Biochemist: The target is the SCP2 domain of mouse peroxisomal multifunctional enzyme type 2.

Target sequence: SALVFGEIGRRLKSVGREVVKKANAVFEWHITKGGTVAAKWTIDLKSGSGEVYQGPAKGSADVTIIISDEDFMEVVFGKLDPQKAFFSGRLKARGNIMLSQKLQMILKDYAKL

Starting minibinder: SLRKRLEAVIEKHANKSQEEIQDALVEYYKKNDGPGMSDEGFSEYMNVLAQALNEFMERRDAQ

Co-folded model of the target and the binder:
């Protein structure tokens, strides 16, 4: 999953201001393995041109997404729809769960390549 | 209405964590509304579910 977060960060350098306008939110990600959190990543799309970094949100997150490493990669590769993952219990969200609807935009448009 | 059915589920679990309430809503979906759902139906269902839960959590947190 780290490679995906890195690619998102790279993409933000060129299109980040537009993405920030569309998302206007801070997404904290808890990537699990075996039911426990193995890594935390933050996609900050609320200020500036956006930022991706490892670890919990430095301020407050608007939404926290909990998903296994395997399921996250399936979403990135288009094998698992995030909304279907939510309704099957494979993706969980805390906080403003309306923001989880923006996950397809973030992962489909900015995580590939 | 869908909104009222989801609100009823939320109220049955009103003293639980947001995650536990979400789990209850997901179980309700699987049991009652999931079979045969179109992709457009998923989007609208999620929209209604998320609005109902977010509004409930805001009211509870304000107390």
């Amino acid at each position: 999953s780290a490679l995906v977060f890195g690619e998102i960060g790279r993409r933000l350098k060129s299109v980040g201001r537009e993405v920030v306008k569309k998302a206007n939110a801070v997404f904290e990600w808890h990537i699990t393995k075996g039911g426990t959190v193995a890594a935390k990543w933050t996609i900050d799309l609320k200020s500036g041109s956006g930022e991706v970094y490892q670890g919990p949100a430095k301020g407050s997150a608007d939404v926290t997404i909990i998903i296994s490493d395997e399921d996250f990669m399936e979403v990135v590769f288009g094998k698992l729809d995030p909304q279907k993952a939510f309704f099957s219990g494979r993706l969980k969200a805390r906080g403003n769960i309306m923001l989880s609807q923006k996950l397809q935009m973030i992962l489909k448009d900015y995580a590939k390549l | 209405s869908l909104r009222k059915r989801l609100e009823a589920v939320i109220e049955k679990h009103a003293n639980k964590s947001q995650e536990e309430i979400q789990d209850a809503l997901v179980e309700y979906y699987k049991k009652n509304d999931g079979p045969g759902m179109s992709d457009e139906g998923f989007s609208e269902y999620m929209n209604v579910l998320a609005q109902a839960l977010n509004e409930f959590m805001e009211r509870r947190d304000a107390q």

Structural biologist: All the structures and binding changes here are computed, not measured.

Biochemist: With the starting binder as the reference, tell me if V26A/M46F/Q51E compromises binding.

Structural biologist: Probably, according to the prediction. Binder Phe46 keeps methionine's contacts with target Phe86, Phe87 and Gln101 and adds Gln83. Ala26 still touches target Phe87, and Glu51 settles against target Met98. However, binder Gln18 loses its hydrogen bond to the target's Gly95 backbone, and packing against target Ser88 and Lys92 is lost, which may outweigh the gains.

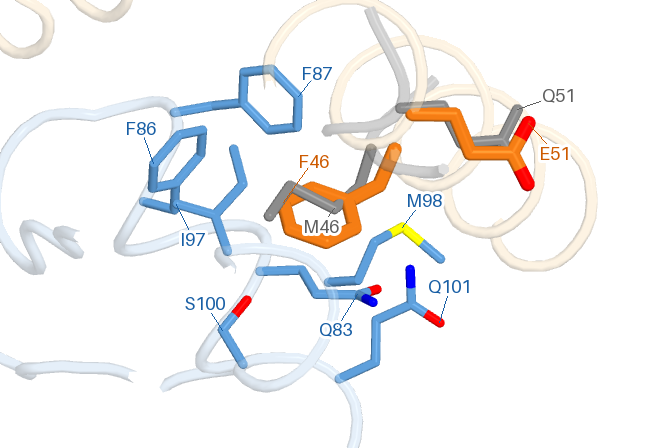
M46F/Q51E, with old side chains gray and new ones orange, near target Phe86, Phe87 and Met98 in blue. Throughout, dashed lines are the polar contacts of just the one model drawn; the description keeps to bonds found in a majority of the models.

Biochemist: Does N47I/L49Y/N54F retain less affinity than the reference?

Structural biologist: Yes, far less is predicted, and the mutant cannot be placed reliably. Phenylalanine cannot reproduce binder Asn54's hydrogen bonds to target Asn96 and the Ile97 backbone. Tyrosine may also be too bulky where binder Leu49 meets target Phe86.

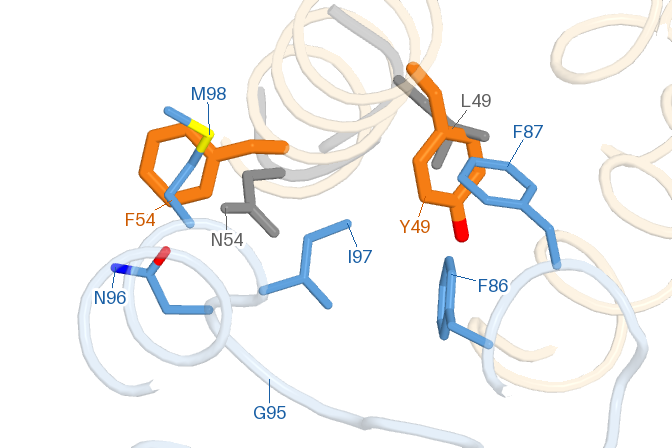
L49Y/N54F near target Phe86, Asn96 and Ile97.

Biochemist: What's the verdict on E19Q/M46H/L49V?

Structural biologist: Probably unfavourable, with weaker predicted binding. The bound arrangement is uncertain, but neutralising binder Glu19 removes the charge behind its salt bridges to target Lys92 and Arg94. Histidine also brings a polar ring where binder Met46 lies against target Phe86 and Phe87.

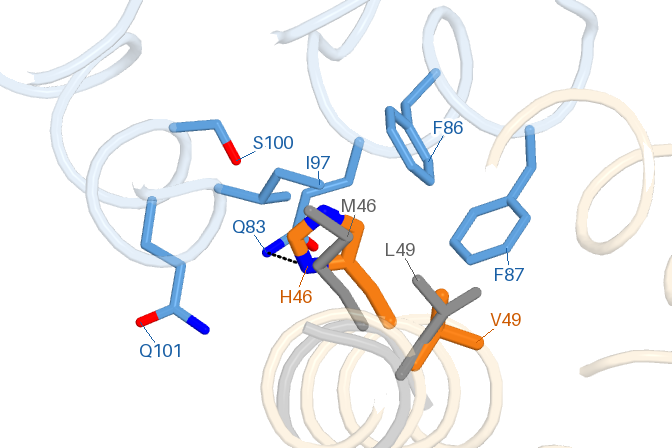
M46H/L49V beside target Phe86, Phe87 and Gln101.

Biochemist: Tell me if Q18Y/V26W/Q51I compromises binding.

Structural biologist: Yes, predicted binding suffers badly, and no dependable structure emerges. In the reference, binder Gln18 lies along target Arg94 and bonds to the Gly95 backbone, while binder Val26 rests on target Phe87. Large aromatic rings may not fit those spaces.

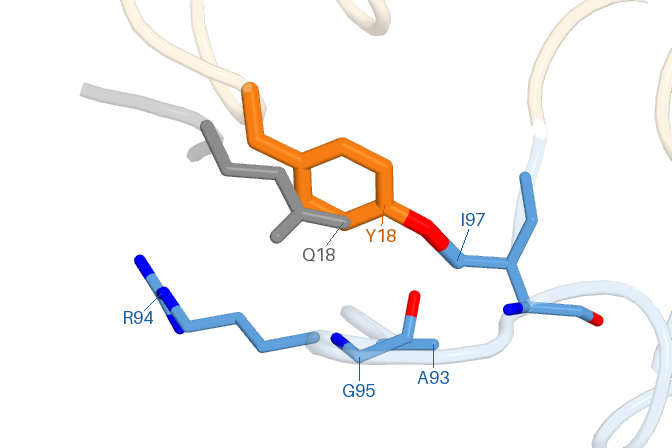
Q18Y near target Arg94 and Gly95.

Biochemist: Does Q22Y/S43R/L49Y retain less affinity than the reference?

Structural biologist: Yes, its computed affinity is far lower. Binder Ser43 only grazes the target, so I suspect the tyrosines, though there is no trustworthy geometry to check. One replaces binder Gln22, which hydrogen-bonds to the target's Ala93 backbone, and the other again adds bulk beside target Phe86.

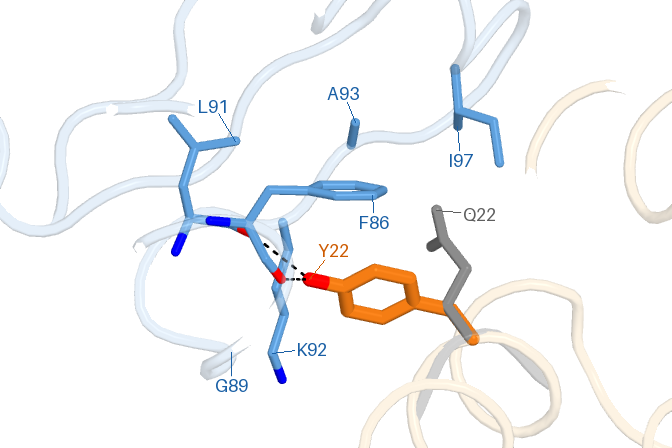
Q22Y beside target Phe86, Lys92 and Ala93.

Biochemist: What's the verdict on Q22M/M46E/N54Q?

Structural biologist: Unfavourable, with much weaker binding expected and the placement unresolved. Binder Glu46 would put a charge against target Phe86 and Phe87, where shedding water is probably costly. Also on the binder, Met22 lacks glutamine's amide, and the longer Gln54 may overshoot asparagine's hydrogen-bond partners.

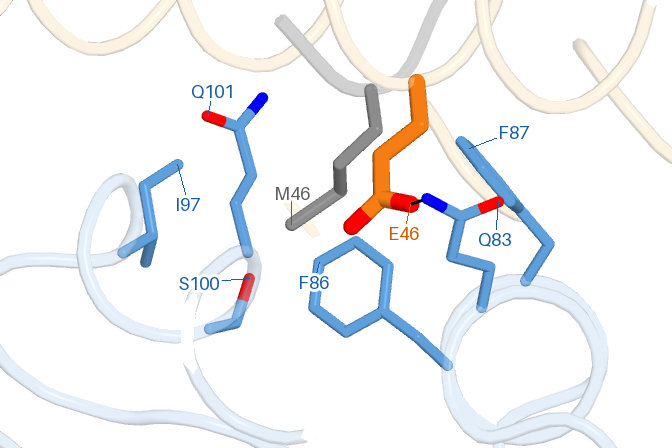
M46E near target Phe86, Phe87 and Gln101.

Biochemist: Tell me if F42M/M46Y/A50S compromises binding.

Structural biologist: It doesn't; it greatly strengthens predicted binding, and this mutant becomes the reference. Binder Tyr46 lies against target Gln83, Phe86, Phe87 and Gln101 and hydrogen-bonds to the Ile97 backbone, a bond that binder Asn54 gives up. A ring tipped with a hydroxyl seems suited to this aromatic patch with its polar edge. Binder Met42 adds contact with target Gln83, and Ser50 keeps alanine's contacts with target Ile97 and Met98. The substitutions arrive together, so none takes sole credit.

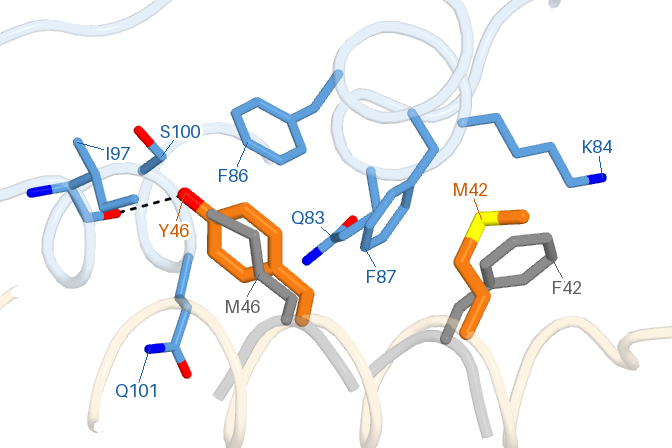
F42M/M46Y among target Gln83, Phe86, Phe87 and Ile97.

Biochemist: Does Y29F/L49F/S50M retain less affinity than this reference?

Structural biologist: Yes, far less in the model. Binder Phe29 and Phe49 keep their predecessors' partners, and Met50 additionally reaches target Phe86. But binder Tyr46 trades its bond to the target's Ile97 backbone for one to Ser100, and binder Val26 leaves target Phe87. The extra bulk at 49 and 50 may disturb how the helices sit.

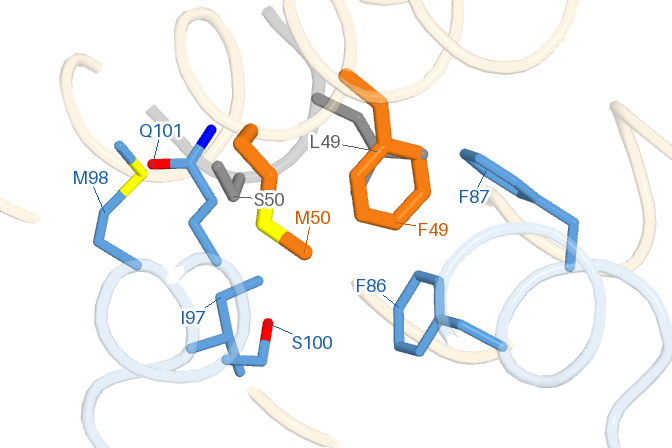
L49F/S50M beside target Phe86, Ile97 and Met98.

Biochemist: What's the verdict on D23Q/Y46V/N54H?

Structural biologist: Unfavourable: predicted binding falls sharply, with no convincing bound structure. Valine has neither the reach nor the hydroxyl of binder Tyr46. The mutant also gives up binder Asp23's salt bridge to target Lys92, and histidine may not preserve binder Asn54's bond to target Asn96.

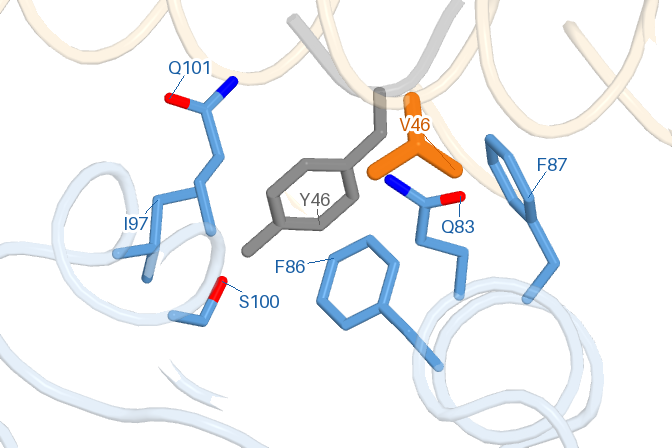
Y46V near target Phe86, Phe87 and Ile97.

Biochemist: Tell me if E19D/L49V/Q51I compromises binding.

Structural biologist: No, modelled binding strengthens slightly, making this the reference. The salt bridge from binder position 19 moves from target Lys92 to Arg94. The smaller Val49 still touches target Phe86 and Phe87, and Ile51 offers a nonpolar surface to target Met98. Both L49V and Q51I appear in earlier losing mutants, so a combination's result needn't apply to each member.

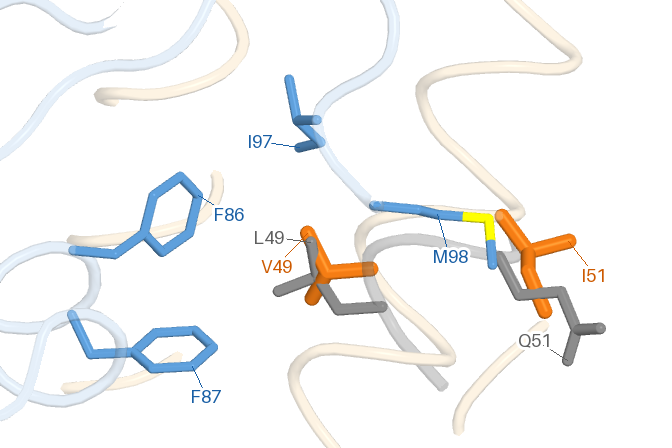
L49V/Q51I beside target Phe86, Phe87 and Met98.

Biochemist: Does M42L/Y46F/S50M retain less affinity than the reference?

Structural biologist: Yes, it is predicted to retain less. Without the hydroxyl, binder Phe46 loses the reference's hydrogen bonds to target Ser100 and the Ile97 backbone, and no longer reaches Gln101. That suggests the hydroxyl matters. Binder Leu42 keeps the same partners, but bulky Met50 may share the blame, as may binder Asn54's lost bond to target Asn96.

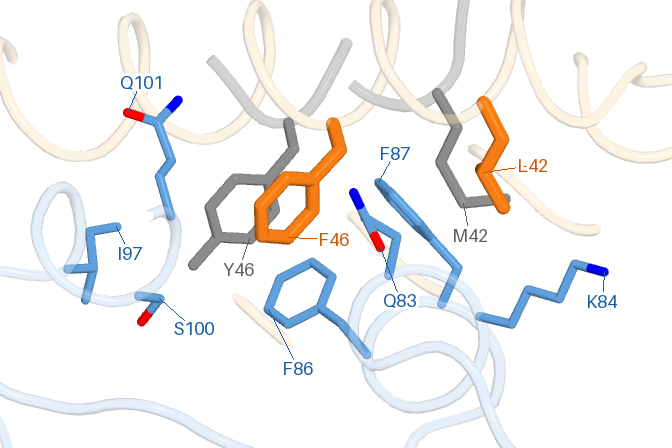
M42L/Y46F among target Gln83, Phe87, Ile97 and Ser100.

Biochemist: What's the verdict on Q22L/D39Q/M42L?

Structural biologist: Neutral. Predicted binding is about the same, so the reference stays. Binder Leu22 exchanges backbone hydrogen bonds with target Leu91 and Ala93 for packing against Ile97. Binder Gln39 replaces a salt bridge to target Lys84 with a hydrogen bond to Asp81, and binder Leu42 keeps methionine's contacts. The gains and losses may cancel.

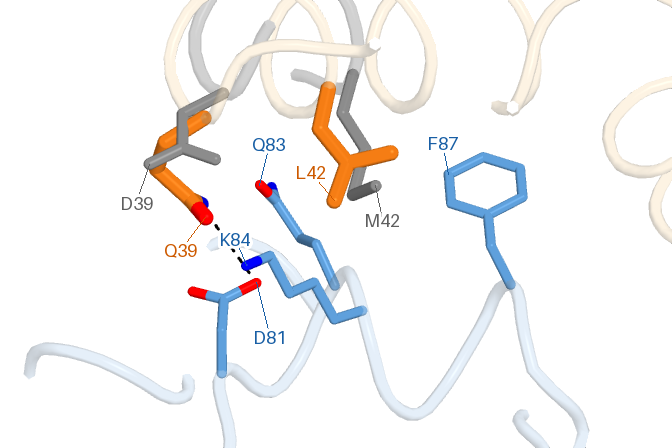
D39Q/M42L near target Asp81, Lys84 and Phe87.

Biochemist: Tell me if M42V/N47Q/I51L compromises binding.

Structural biologist: It doesn't; computed binding improves slightly, and this becomes the reference. Binder Val42 still covers target Gln83, Lys84 and Phe87. Binder Gln47 loses asparagine's hydrogen bond to target Gln101, and Leu51 only brushes target Met98. Binder Gln18 regains its bond to the target's Gly95 backbone, but the contacts don't clearly explain the gain.

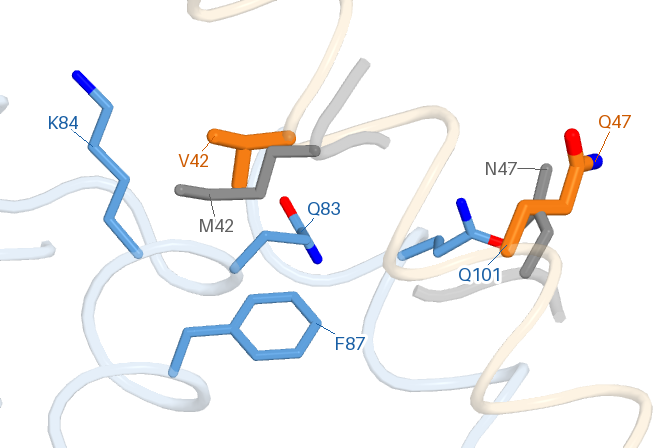
M42V/N47Q beside target Gln83, Lys84, Phe87 and Gln101.

Biochemist: Does Q22Y/Y45L/Y46M retain less affinity than the reference?

Structural biologist: Yes, far less is expected, and its position on the target is uncertain. Methionine cannot supply binder Tyr46's ring or its bond to target Ile97, and leucine removes binder Tyr45's aromatic contact with target Phe87. Tyrosine may again be too large at binder position 22.

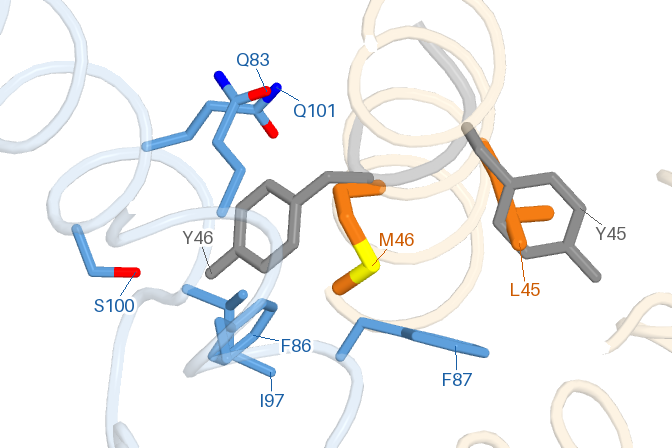
Y45L/Y46M near target Phe86, Phe87 and Ile97.

Biochemist: Which design is best overall?

Structural biologist: The one carrying E19D/F42V/M46Y/N47Q/L49V/A50S/Q51L relative to the start. Its predicted binding is far better, with moderate confidence in the interface.

Final sequence: SLRKRLEAVIEKHANKSQDEIQDALVEYYKKNDGPGMSDEGVSEYYQVVSLALNEFMERRDAQ

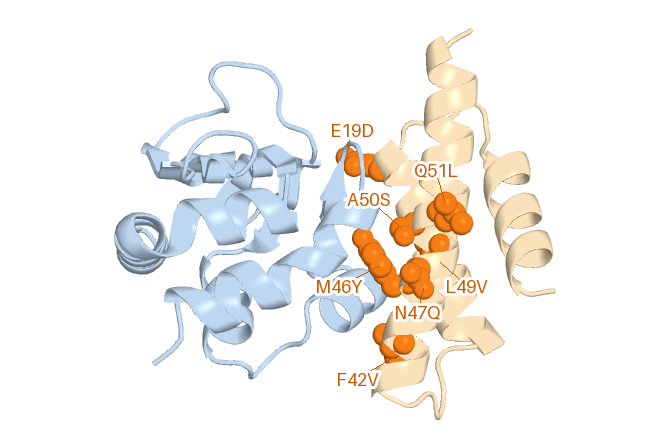
The final complex, with the target pale blue, the binder pale orange and side chains that differ from the start as orange spheres.

Biochemist: What does this target want from a binder?

Structural biologist: The predictions favour binder helices 2 and 3 covering the nonpolar patch of target Phe86, Phe87, Ile97 and Met98. At the centre they prefer binder Tyr46, with a ring for packing and a hydroxyl for the target's Ile97 backbone. Binder Val26, Tyr29, Val42, Tyr45 and Val49 surround target Phe87, while binder Ser50 and Leu53 meet target Ile97. Aliphatic side chains suit 42 and 49, and a small one suits 50.

Around that core, the favoured design is polar. Binder Asp19, Asp23 and Asp39 pair with target Arg94, Lys92 and Lys84 respectively, and binder Gln18, Gln22 and Asn54 bond to the target's backbone. This rim has some latitude, since a mutant with Leu22 and Gln39 fares about the same.

The predictions argue against replacing binder Tyr46 or Asn54, and against aromatics at 22 or 49, methionine at 50 and probably tryptophan at 26. Every substitution comes in combination with others, so each of these preferences is an inference.